Target sequence, a bacterial polymerase nucleotidyl transferase domain-containing protein: MDKYKIISILRDNISFIKNKYGISKIGIFGSYSKNTQTDNSDIDLIIKFEKPIGLKYFELIDFLEEKLGKNVDVITEKGLEQIRIKSVSDSIRNEITYV

Starting nanobody (VHH) sequence: QVQLVESGGGLVQTGGSLRLSCAASGRTLDLERMGWFRQAPGKEREFVSSILLIGGRTFYANSVKGRFTISRDNAKNTVYLQMNSLKAEDTAVYYCAASNFFSRGSTDPSKYFYWGQGTQVTVSS

The predicted pose of the binder on its target:
Amino acid sequence: MDKYKIISILRDNISFIKNKYGISKIGIFGSYSKNTQTDNSDIDLIIKFEKPIGLKYFELIDFLEEKLGKNVDVITEKGLEQIRIKSVSDSIRNEITYV
Amino acid sequence: QVQLVESGGGLVQTGGSLRLSCAASGRTLDLERMGWFRQAPGKEREFVSSILLIGGRTFYANSVKGRFTISRDNAKNTVYLQMNSLKAEDTAVYYCAASNFFSRGSTDPSKYFYWGQGTQVTVSS
Repeated sequence: MDKYKIISILRDNISFIKNKYGISKIGIFGSYSKNTQTDNSDIDLIIKFEKPIGLKYFELIDFLEEKLGKNVDVITEKGLEQIRIKSVSDSIRNEITYV
Repeated sequence: QVQLVESGGGLVQTGGSLRLSCAASGRTLDLERMGWFRQAPGKEREFVSSILLIGGRTFYANSVKGRFTISRDNAKNTVYLQMNSLKAEDTAVYYCAASNFFSRGSTDPSKYFYWGQGTQVTVSS
């Protein structure tokens, strides 16, 4: 599993995800975006929701993990803005590849 | 800012129980997850357990499954770790941690942005 396979899988499912979960954007960051991943690495995703989805977070994560075959870690764009450690938030912003 | 304060550590005999508490204060509304890590002398900090603050879903390291239970009190912004059937190998400093990352079971401490000062747990024969 590499960056380009992740993007391909997300692109194949993007219409379903947008319709069911109300997202406007999805991107990858972290080790998979930098090609520094190991077999044990989680896939880091950033998601922009059009509106809050509440408990449907579990359903979305389960769907993404099923399609990707790996654990996923999600942050929202709003959550990224609220990270107090600026070097962390800046690093994430520089790593994002949107689908 | 978020401040995390642990309590409930101490000395206990093998097979005994302890309950740790972690009180969160400050700007806690943006937190997605709280959890526990531990560090024994000469070892790396390791994941113990976490709970999602929306929905209350819980996650455990394999070494503590069935013995430890994480729980939450929404009214007090407090997370608890009930530790039963304690073993000498559980001796460590236990740290409360919090994050605005949403994940099923991240064990990576770099994804936790707020940390308490730790509470000592010592399990003796």

Residues were numbered sequentially along each chain, not by an antibody scheme. All structures and binding outcomes were computed, and none was measured.

The site included target strand residues Asp44, Asp73, Val74 and Ile75, a helix bearing Tyr57, Phe58, Ile61, Asp62 and Glu65, and the stretch from Gly79 to Val88. In the starting nanobody, CDR3 reached all three regions, with Phe102 pairing its backbone with target Val74, and Arg104 and Lys111 forming salt bridges. CDR1 lay against target Gln82 and Arg84, and CDR2 against target Phe58. Each variant was built on and compared with the template, the best design up to that point.

The first variant changed asparagine 100 to leucine, arginine 104 to leucine and serine 110 to glutamate. The takeaway was that predicted binding deteriorated. Binder Asn100 had hydrogen-bonded to the backbone of target Gly79, and Arg104 had paired with target Asp62 and Glu65. Leucine can do neither, but the variant could not be placed reliably on the target, so the cause remained uncertain.

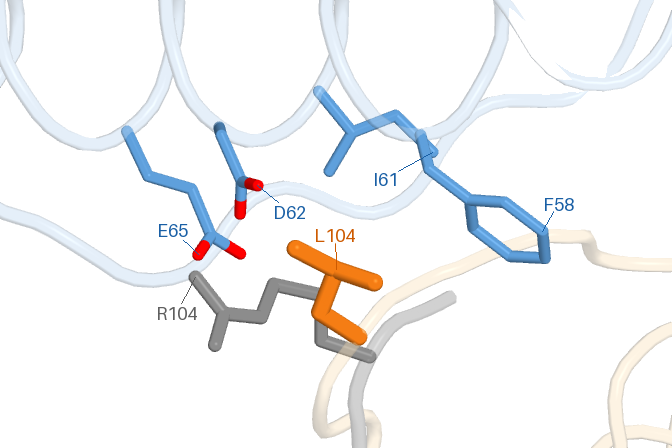
Arginine 104 to leucine beside target Phe58, Ile61, Asp62 and Glu65, with the old side chain gray, the new one orange and target residues blue. In every panel, a dashed line is a polar contact in that particular model; the discussion ignores those that don't recur across predictions.

Arginine 104 to lysine, glycine 105 to arginine and serine 106 to leucine came next. The bottom line was improved binding in the model. Binder Lys104 kept the salt bridges to target Asp62 and Glu65 and also lay against Ile61. Leu106 packed on target Asp73, which serine had only grazed, and Arg105 brushed the same residue. Added packing and positive charge plausibly suited this acidic surface, and all three substitutions entered the template.

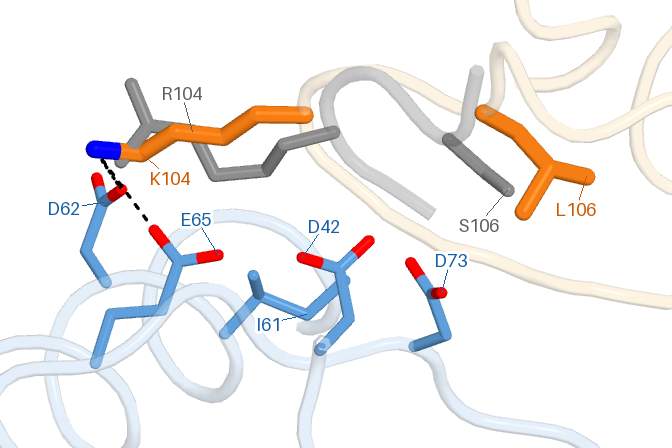
Arginine 104 to lysine and serine 106 to leucine, with target Asp42, Ile61, Asp62, Glu65 and Asp73.

With aspartate 30 to glycine and isoleucine 54 to leucine, predicted affinity rose relative to the template. Both positions gave up contacts: binder Gly30 lost the aspartate's bonds to target Lys78 and Gln82, and Leu54 left target Tyr57 to skim Gly54 and Leu55. However, binder Arg27, Leu29 and Asn100 gained packing on target Arg84, Gln82 and Ile83, respectively, suggesting that the loops had settled differently. Both substitutions were carried forward.

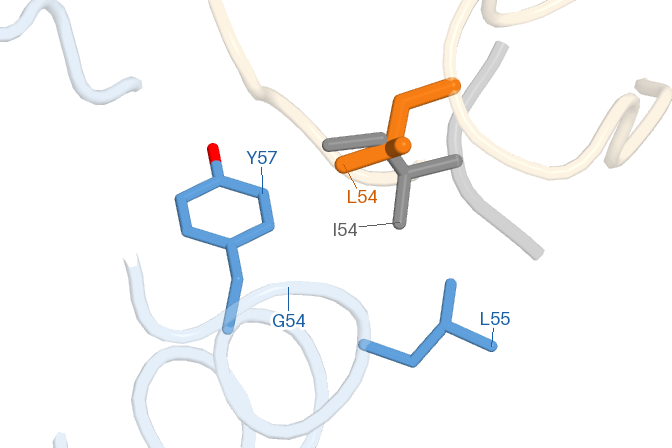
Isoleucine 54 to leucine, with target Gly54, Leu55 and Tyr57.

The variant combining phenylalanine 101 to leucine with phenylalanine 102 to tyrosine behaved as a compromised binder in the prediction. The binder's ring at 101 had spanned target Phe29, Asp73, Val74 and Ile75, whereas the smaller leucine reached only Ile75. Tyr102 preserved the packing on target Tyr57 and the backbone bond to Val74, making position 101 the likelier source of the loss.

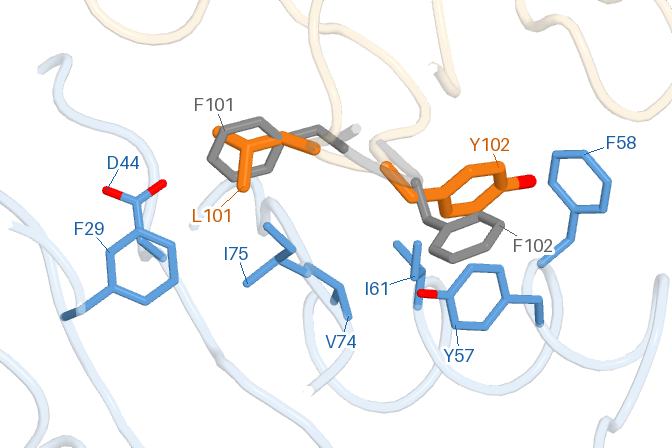
Phenylalanine 101 to leucine and phenylalanine 102 to tyrosine, with target Phe29, Tyr57, Val74, Ile75 and nearby residues.

For leucine 54 to isoleucine, asparagine 100 to phenylalanine and lysine 104 to arginine, the takeaway was that modelled binding weakened. Binder Ile54 regained target Tyr57, and Phe100 extended the packing on target Ile75 and Ile83 to Gly79 and Gln82. Against this, Arg104 lost target Ile61, Leu29 left target Gln82, and Tyr114 let go of target Arg84. The large ring may have displaced its neighbors, although this variant did not isolate it.

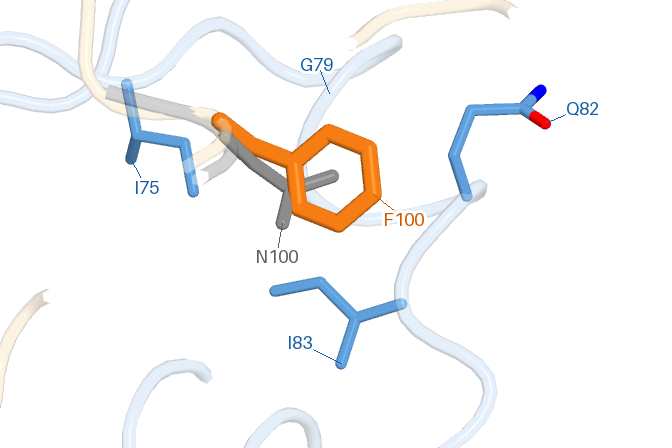
Asparagine 100 to phenylalanine, with target Ile75, Gly79, Gln82 and Ile83.

Leucine 29 to serine was paired with asparagine 100 to leucine, and the bottom line was poorer predicted binding. Binder Ser29 no longer reached target Gln82. Leu100 covered more surface than asparagine, but Tyr114 lost its packing on target Ile85, and its hydrogen bond moved from the target's Arg84 backbone to that of Gln82. Extra hydrophobic contact at 100 again coincided with losses nearby.

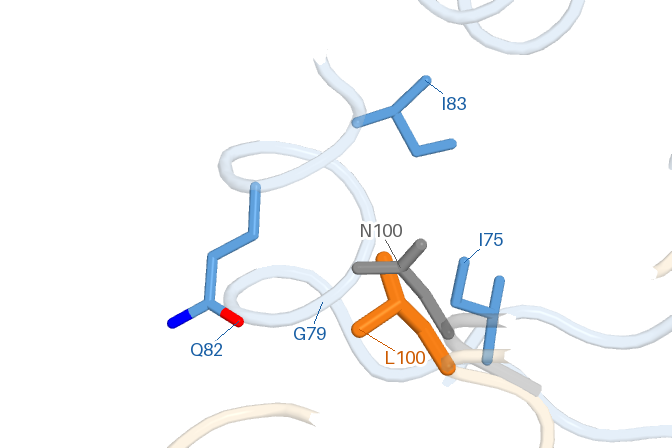
Asparagine 100 to leucine, with target Ile75, Gly79, Gln82 and Ile83.

For asparagine 100 to lysine, phenylalanine 101 to leucine and tyrosine 114 to threonine, computed affinity fell sharply. No dependable binding arrangement emerged, so the new contacts were unknown. The substitutions put a charge where binder Asn100 had met hydrophobic target Ile75 and Ile83, and removed the rings that had covered the target's strand and its Arg84 and Ile85. Any of these could have contributed.

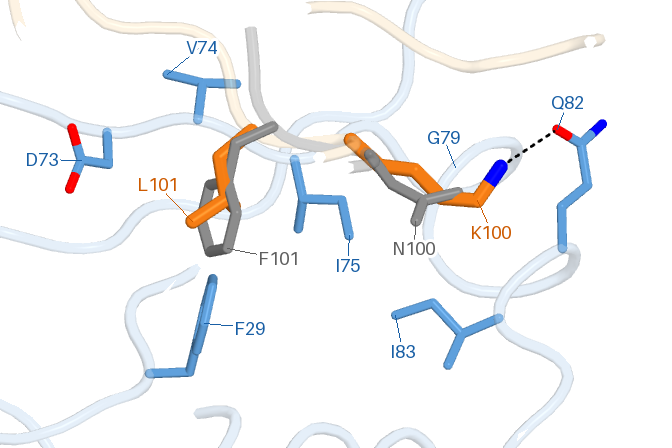
Asparagine 100 to lysine and phenylalanine 101 to leucine, with target Phe29, Asp73, Ile75, Ile83 and nearby residues.

The variant with leucine 54 to isoleucine, leucine 106 to phenylalanine and phenylalanine 113 to tryptophan was modelled as a severely compromised binder. Binder Ile54 packed on target Gly54, but Phe106 lost target Asp73, and Trp113 kept target Val88 while losing Ile83. Binder Arg27 shifted from target Arg84 toward Glu81 and Gln82, and Leu29 lost its packing. The larger rings probably fitted poorly, since both contacted less than the residues they replaced.

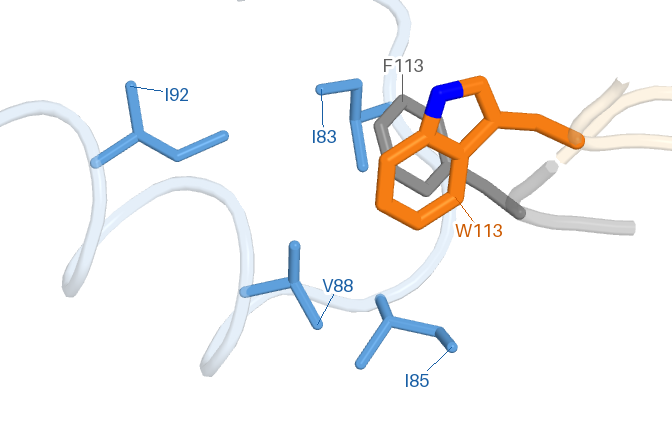
Phenylalanine 113 to tryptophan, with target Ile83, Ile85, Val88 and Ile92.

Phenylalanine 101 to tyrosine and serine 110 to arginine followed, and the takeaway was that predicted binding improved. Binder Tyr101 kept the ring against target Phe29, Asp73 and Val74 and, though it lost Ile75, added a hydrogen bond to Asp44, a natural partner for a hydroxyl. Arg105 also bonded to target Asn71. Position 110 made no stable contact either way, but its added charge may have helped at a distance. Both substitutions joined the template.

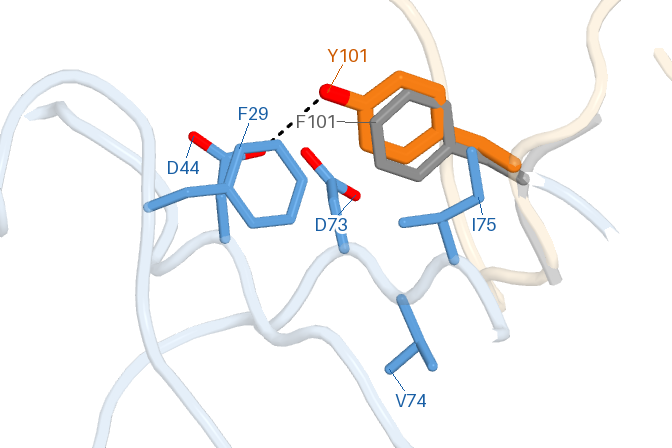
Phenylalanine 101 to tyrosine, with target Phe29, Asp44, Asp73, Val74 and Ile75.

On asparagine 100 to phenylalanine alone, the bottom line was poorer binding in the model. The ring packed on target Ile75, Gly79, Gln82 and Ile83 but could not reproduce the asparagine's hydrogen bond to the Gly79 backbone. Binder Arg27 and Tyr101 also lost their hydrogen bonds to target Arg84 and Asp44, and Leu29 left target Gln82. Broader packing apparently did not repay the disturbance around it.

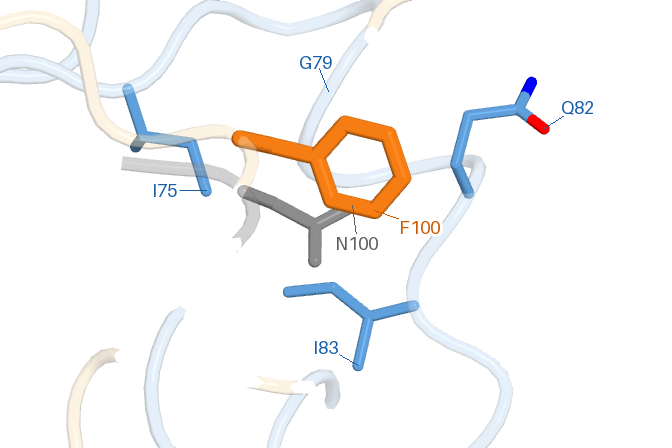
Asparagine 100 to phenylalanine, with target Ile75, Gly79, Gln82 and Ile83.

When leucine 29 to alanine accompanied asparagine 100 to phenylalanine, predicted affinity fell below that of the template. Binder Ala29 hardly reached target Gln82, while Phe100 packed on Gln82 and Ile83 without bonding to Gly79. The hydrogen bonds from binder Arg27 and Tyr101 were again absent, so shrinking residue 29 did not appear to accommodate the ring.

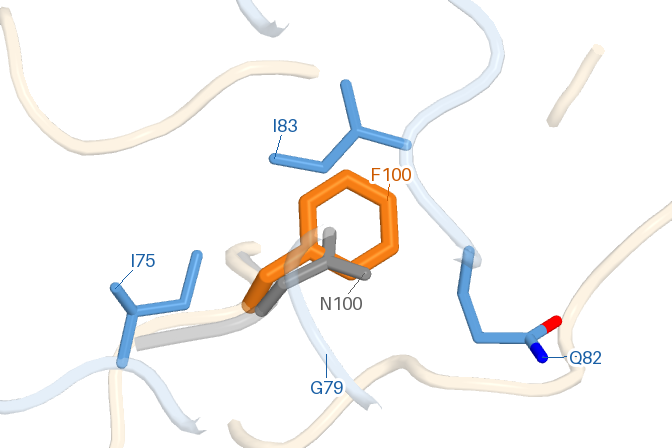
Asparagine 100 to phenylalanine in the variant with alanine 29, beside target Ile75, Gly79, Gln82 and Ile83.

The serine 103 to lysine variant behaved as a markedly compromised binder in the calculation. Binder Ser103 had hydrogen-bonded to target Asp73 and the Val74 backbone. Lysine formed salt bridges with target Asp42 and Asp73 instead, but Tyr101 lost its bond to target Asp44, Lys104 left target Ile61, and Arg27 lost its bond to target Arg84. Despite its complementary charge, the long side chain probably disturbed the seating of the loop.

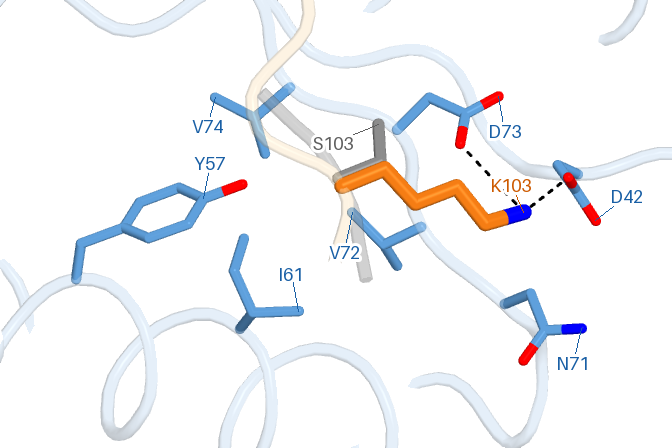
Serine 103 to lysine, with target Asp42, Asn71, Asp73, Val74 and nearby residues.

For leucine 54 to isoleucine on its own, the takeaway was that predicted binding held steady, and the template was retained. Binder Leu54 had only skimmed target Gly54, Leu55 and Phe58, and isoleucine made no lasting contact. This peripheral position seemed indifferent to the two isomers, hinting that the earlier gain owed more to Gly30.

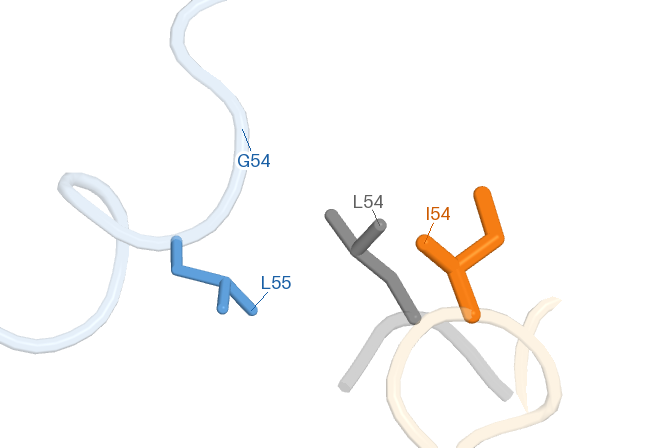
Leucine 54 to isoleucine, with target Gly54 and Leu55.

The bottom line on glycine 30 to asparagine was poorer computed binding. Binder Asn30 packed on target Gln82, which glycine had scarcely touched, and Gln1, Asn100 and Tyr114 picked up contacts. However, binder Arg27 lost both its backbone hydrogen bond and its packing with target Arg84. Glycine's small size or backbone freedom may have let CDR1 reach that residue.

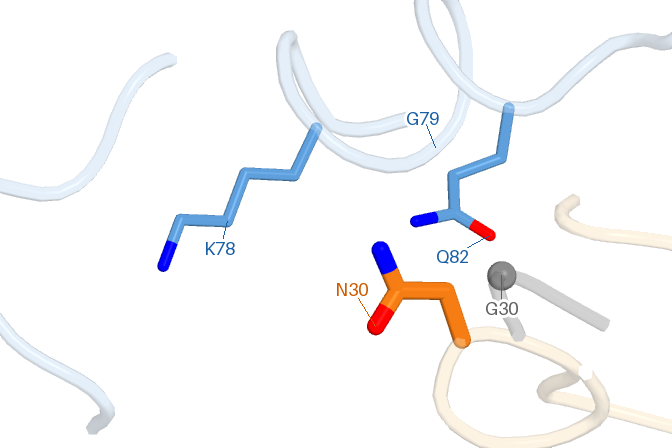
Glycine 30 to asparagine, with target Lys78, Gly79 and Gln82.

For the tyrosine 114 to arginine variant, modelled affinity fell. Binder Tyr114 had packed on target Arg84 and Ile85 and hydrogen-bonded to the Arg84 backbone, whereas arginine merely brushed Gln82 and Arg84. Binder Arg27 and Tyr101 lost their hydrogen bonds as well. A flexible cation was probably a poor replacement for a flat ring beside a positively charged target residue.

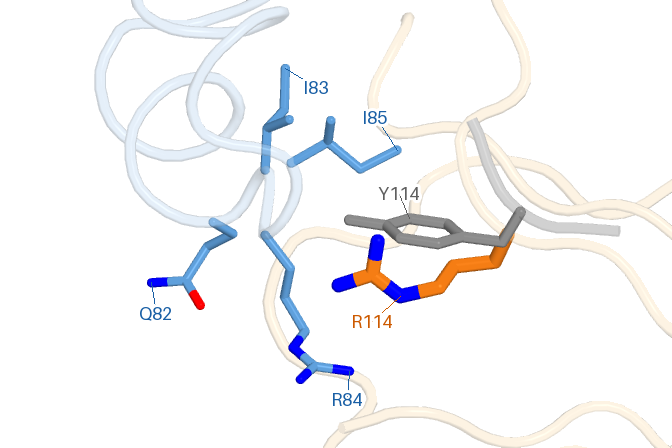
Tyrosine 114 to arginine, with target Gln82, Ile83, Arg84 and Ile85.

The leucine 52 to asparagine variant behaved as a greatly improved binder in the prediction and became the template. Both binder side chains packed on target Phe58. Elsewhere, Tyr101 gained packing on target Asp44, and Ser103 lost its bond to the target Val74 backbone. These small changes did not explain the size of the gain.

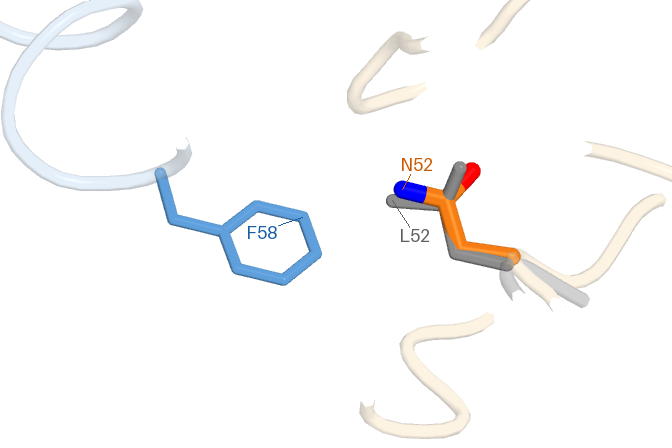
Leucine 52 to asparagine, with target Phe58.

For phenylalanine 102 to tryptophan, the takeaway was that predicted binding held steady, and the substitution was not adopted. Binder Trp102 kept the backbone bond to target Val74 and the packing on Tyr57, while trading Phe58 and Ile61 for packing on Val74. Binder Asn52 gained a hydrogen bond to target Tyr57. The gains and losses seemed to balance.

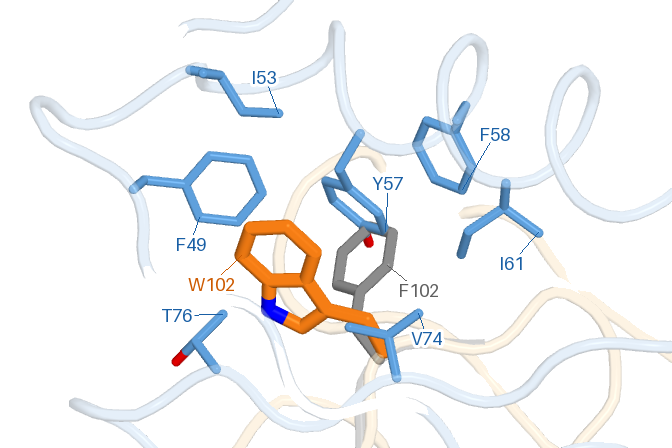
Phenylalanine 102 to tryptophan, with target Tyr57, Phe58, Ile61, Val74 and nearby residues.

On tyrosine 101 to tryptophan with lysine 111 to arginine, the bottom line was much poorer predicted binding. Binder Trp101 covered the same target residues as tyrosine but made no hydrogen bond to Asp44. Arg111 kept the salt bridge to target Asp44 and lost the one to Asp73, and Arg27 left target Arg84. The bulkier pair may have fitted these aspartates badly, though their effects were not separated.

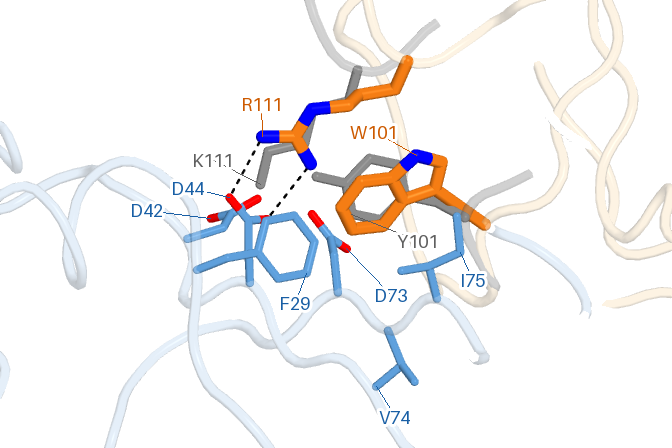
Tyrosine 101 to tryptophan and lysine 111 to arginine, with target Phe29, Asp42, Asp44, Asp73, Val74 and Ile75.

The best design was the template carrying Gly30, Asn52, Leu54, Tyr101, Lys104, Arg105, Leu106 and Arg110. It had a confidently modelled interface and was predicted to bind far better than the starting nanobody.

Final sequence: QVQLVESGGGLVQTGGSLRLSCAASGRTLGLERMGWFRQAPGKEREFVSSINLLGGRTFYANSVKGRFTISRDNAKNTVYLQMNSLKAEDTAVYYCAASNYFSKRLTDPRKYFYWGQGTQVTVSS

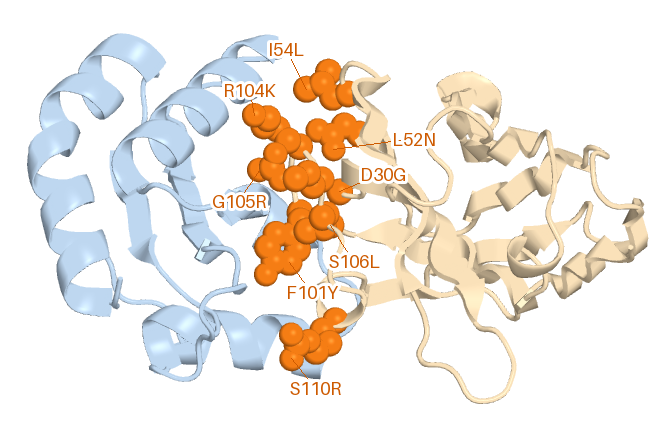
The whole final complex, with the target pale blue, the binder pale orange and side chains that differ from the start as orange spheres.

Overall, the predictions favored an interface carried by CDR3. Along the target's strand, they favored tyrosine at binder position 101 to pack and bond to target Asp44, an aromatic residue at 102 pairing its backbone with target Val74, and a small serine at 103 beside target Asp73. The preferred designs met the target's acidic residues with binder Lys104 at Asp62 and Glu65, Arg105 at Glu65, and Lys111 at Asp44 and Asp73, with Leu106 also resting on Asp73.

Around target Gly79 to Val88, the predictions favored compact, polar Asn100 together with the rings of Phe113 and Tyr114, while Leu29 and Gly30 accompanied the binder's hold on target Arg84 through Arg27. In CDR2, asparagine was strongly preferred to leucine at 52, and either leucine or isoleucine served at 54.

The predictions disfavored phenylalanine at binder position 100, lysine at 103, asparagine at 30 and arginine at 114. Leucine or tryptophan at 101, larger rings at 106 and 113, and smaller residues at 29 fared poorly too, but were tested only in combination. Added bulk or charge was generally unrewarded when it cost neighboring residues their hydrogen bonds and packing.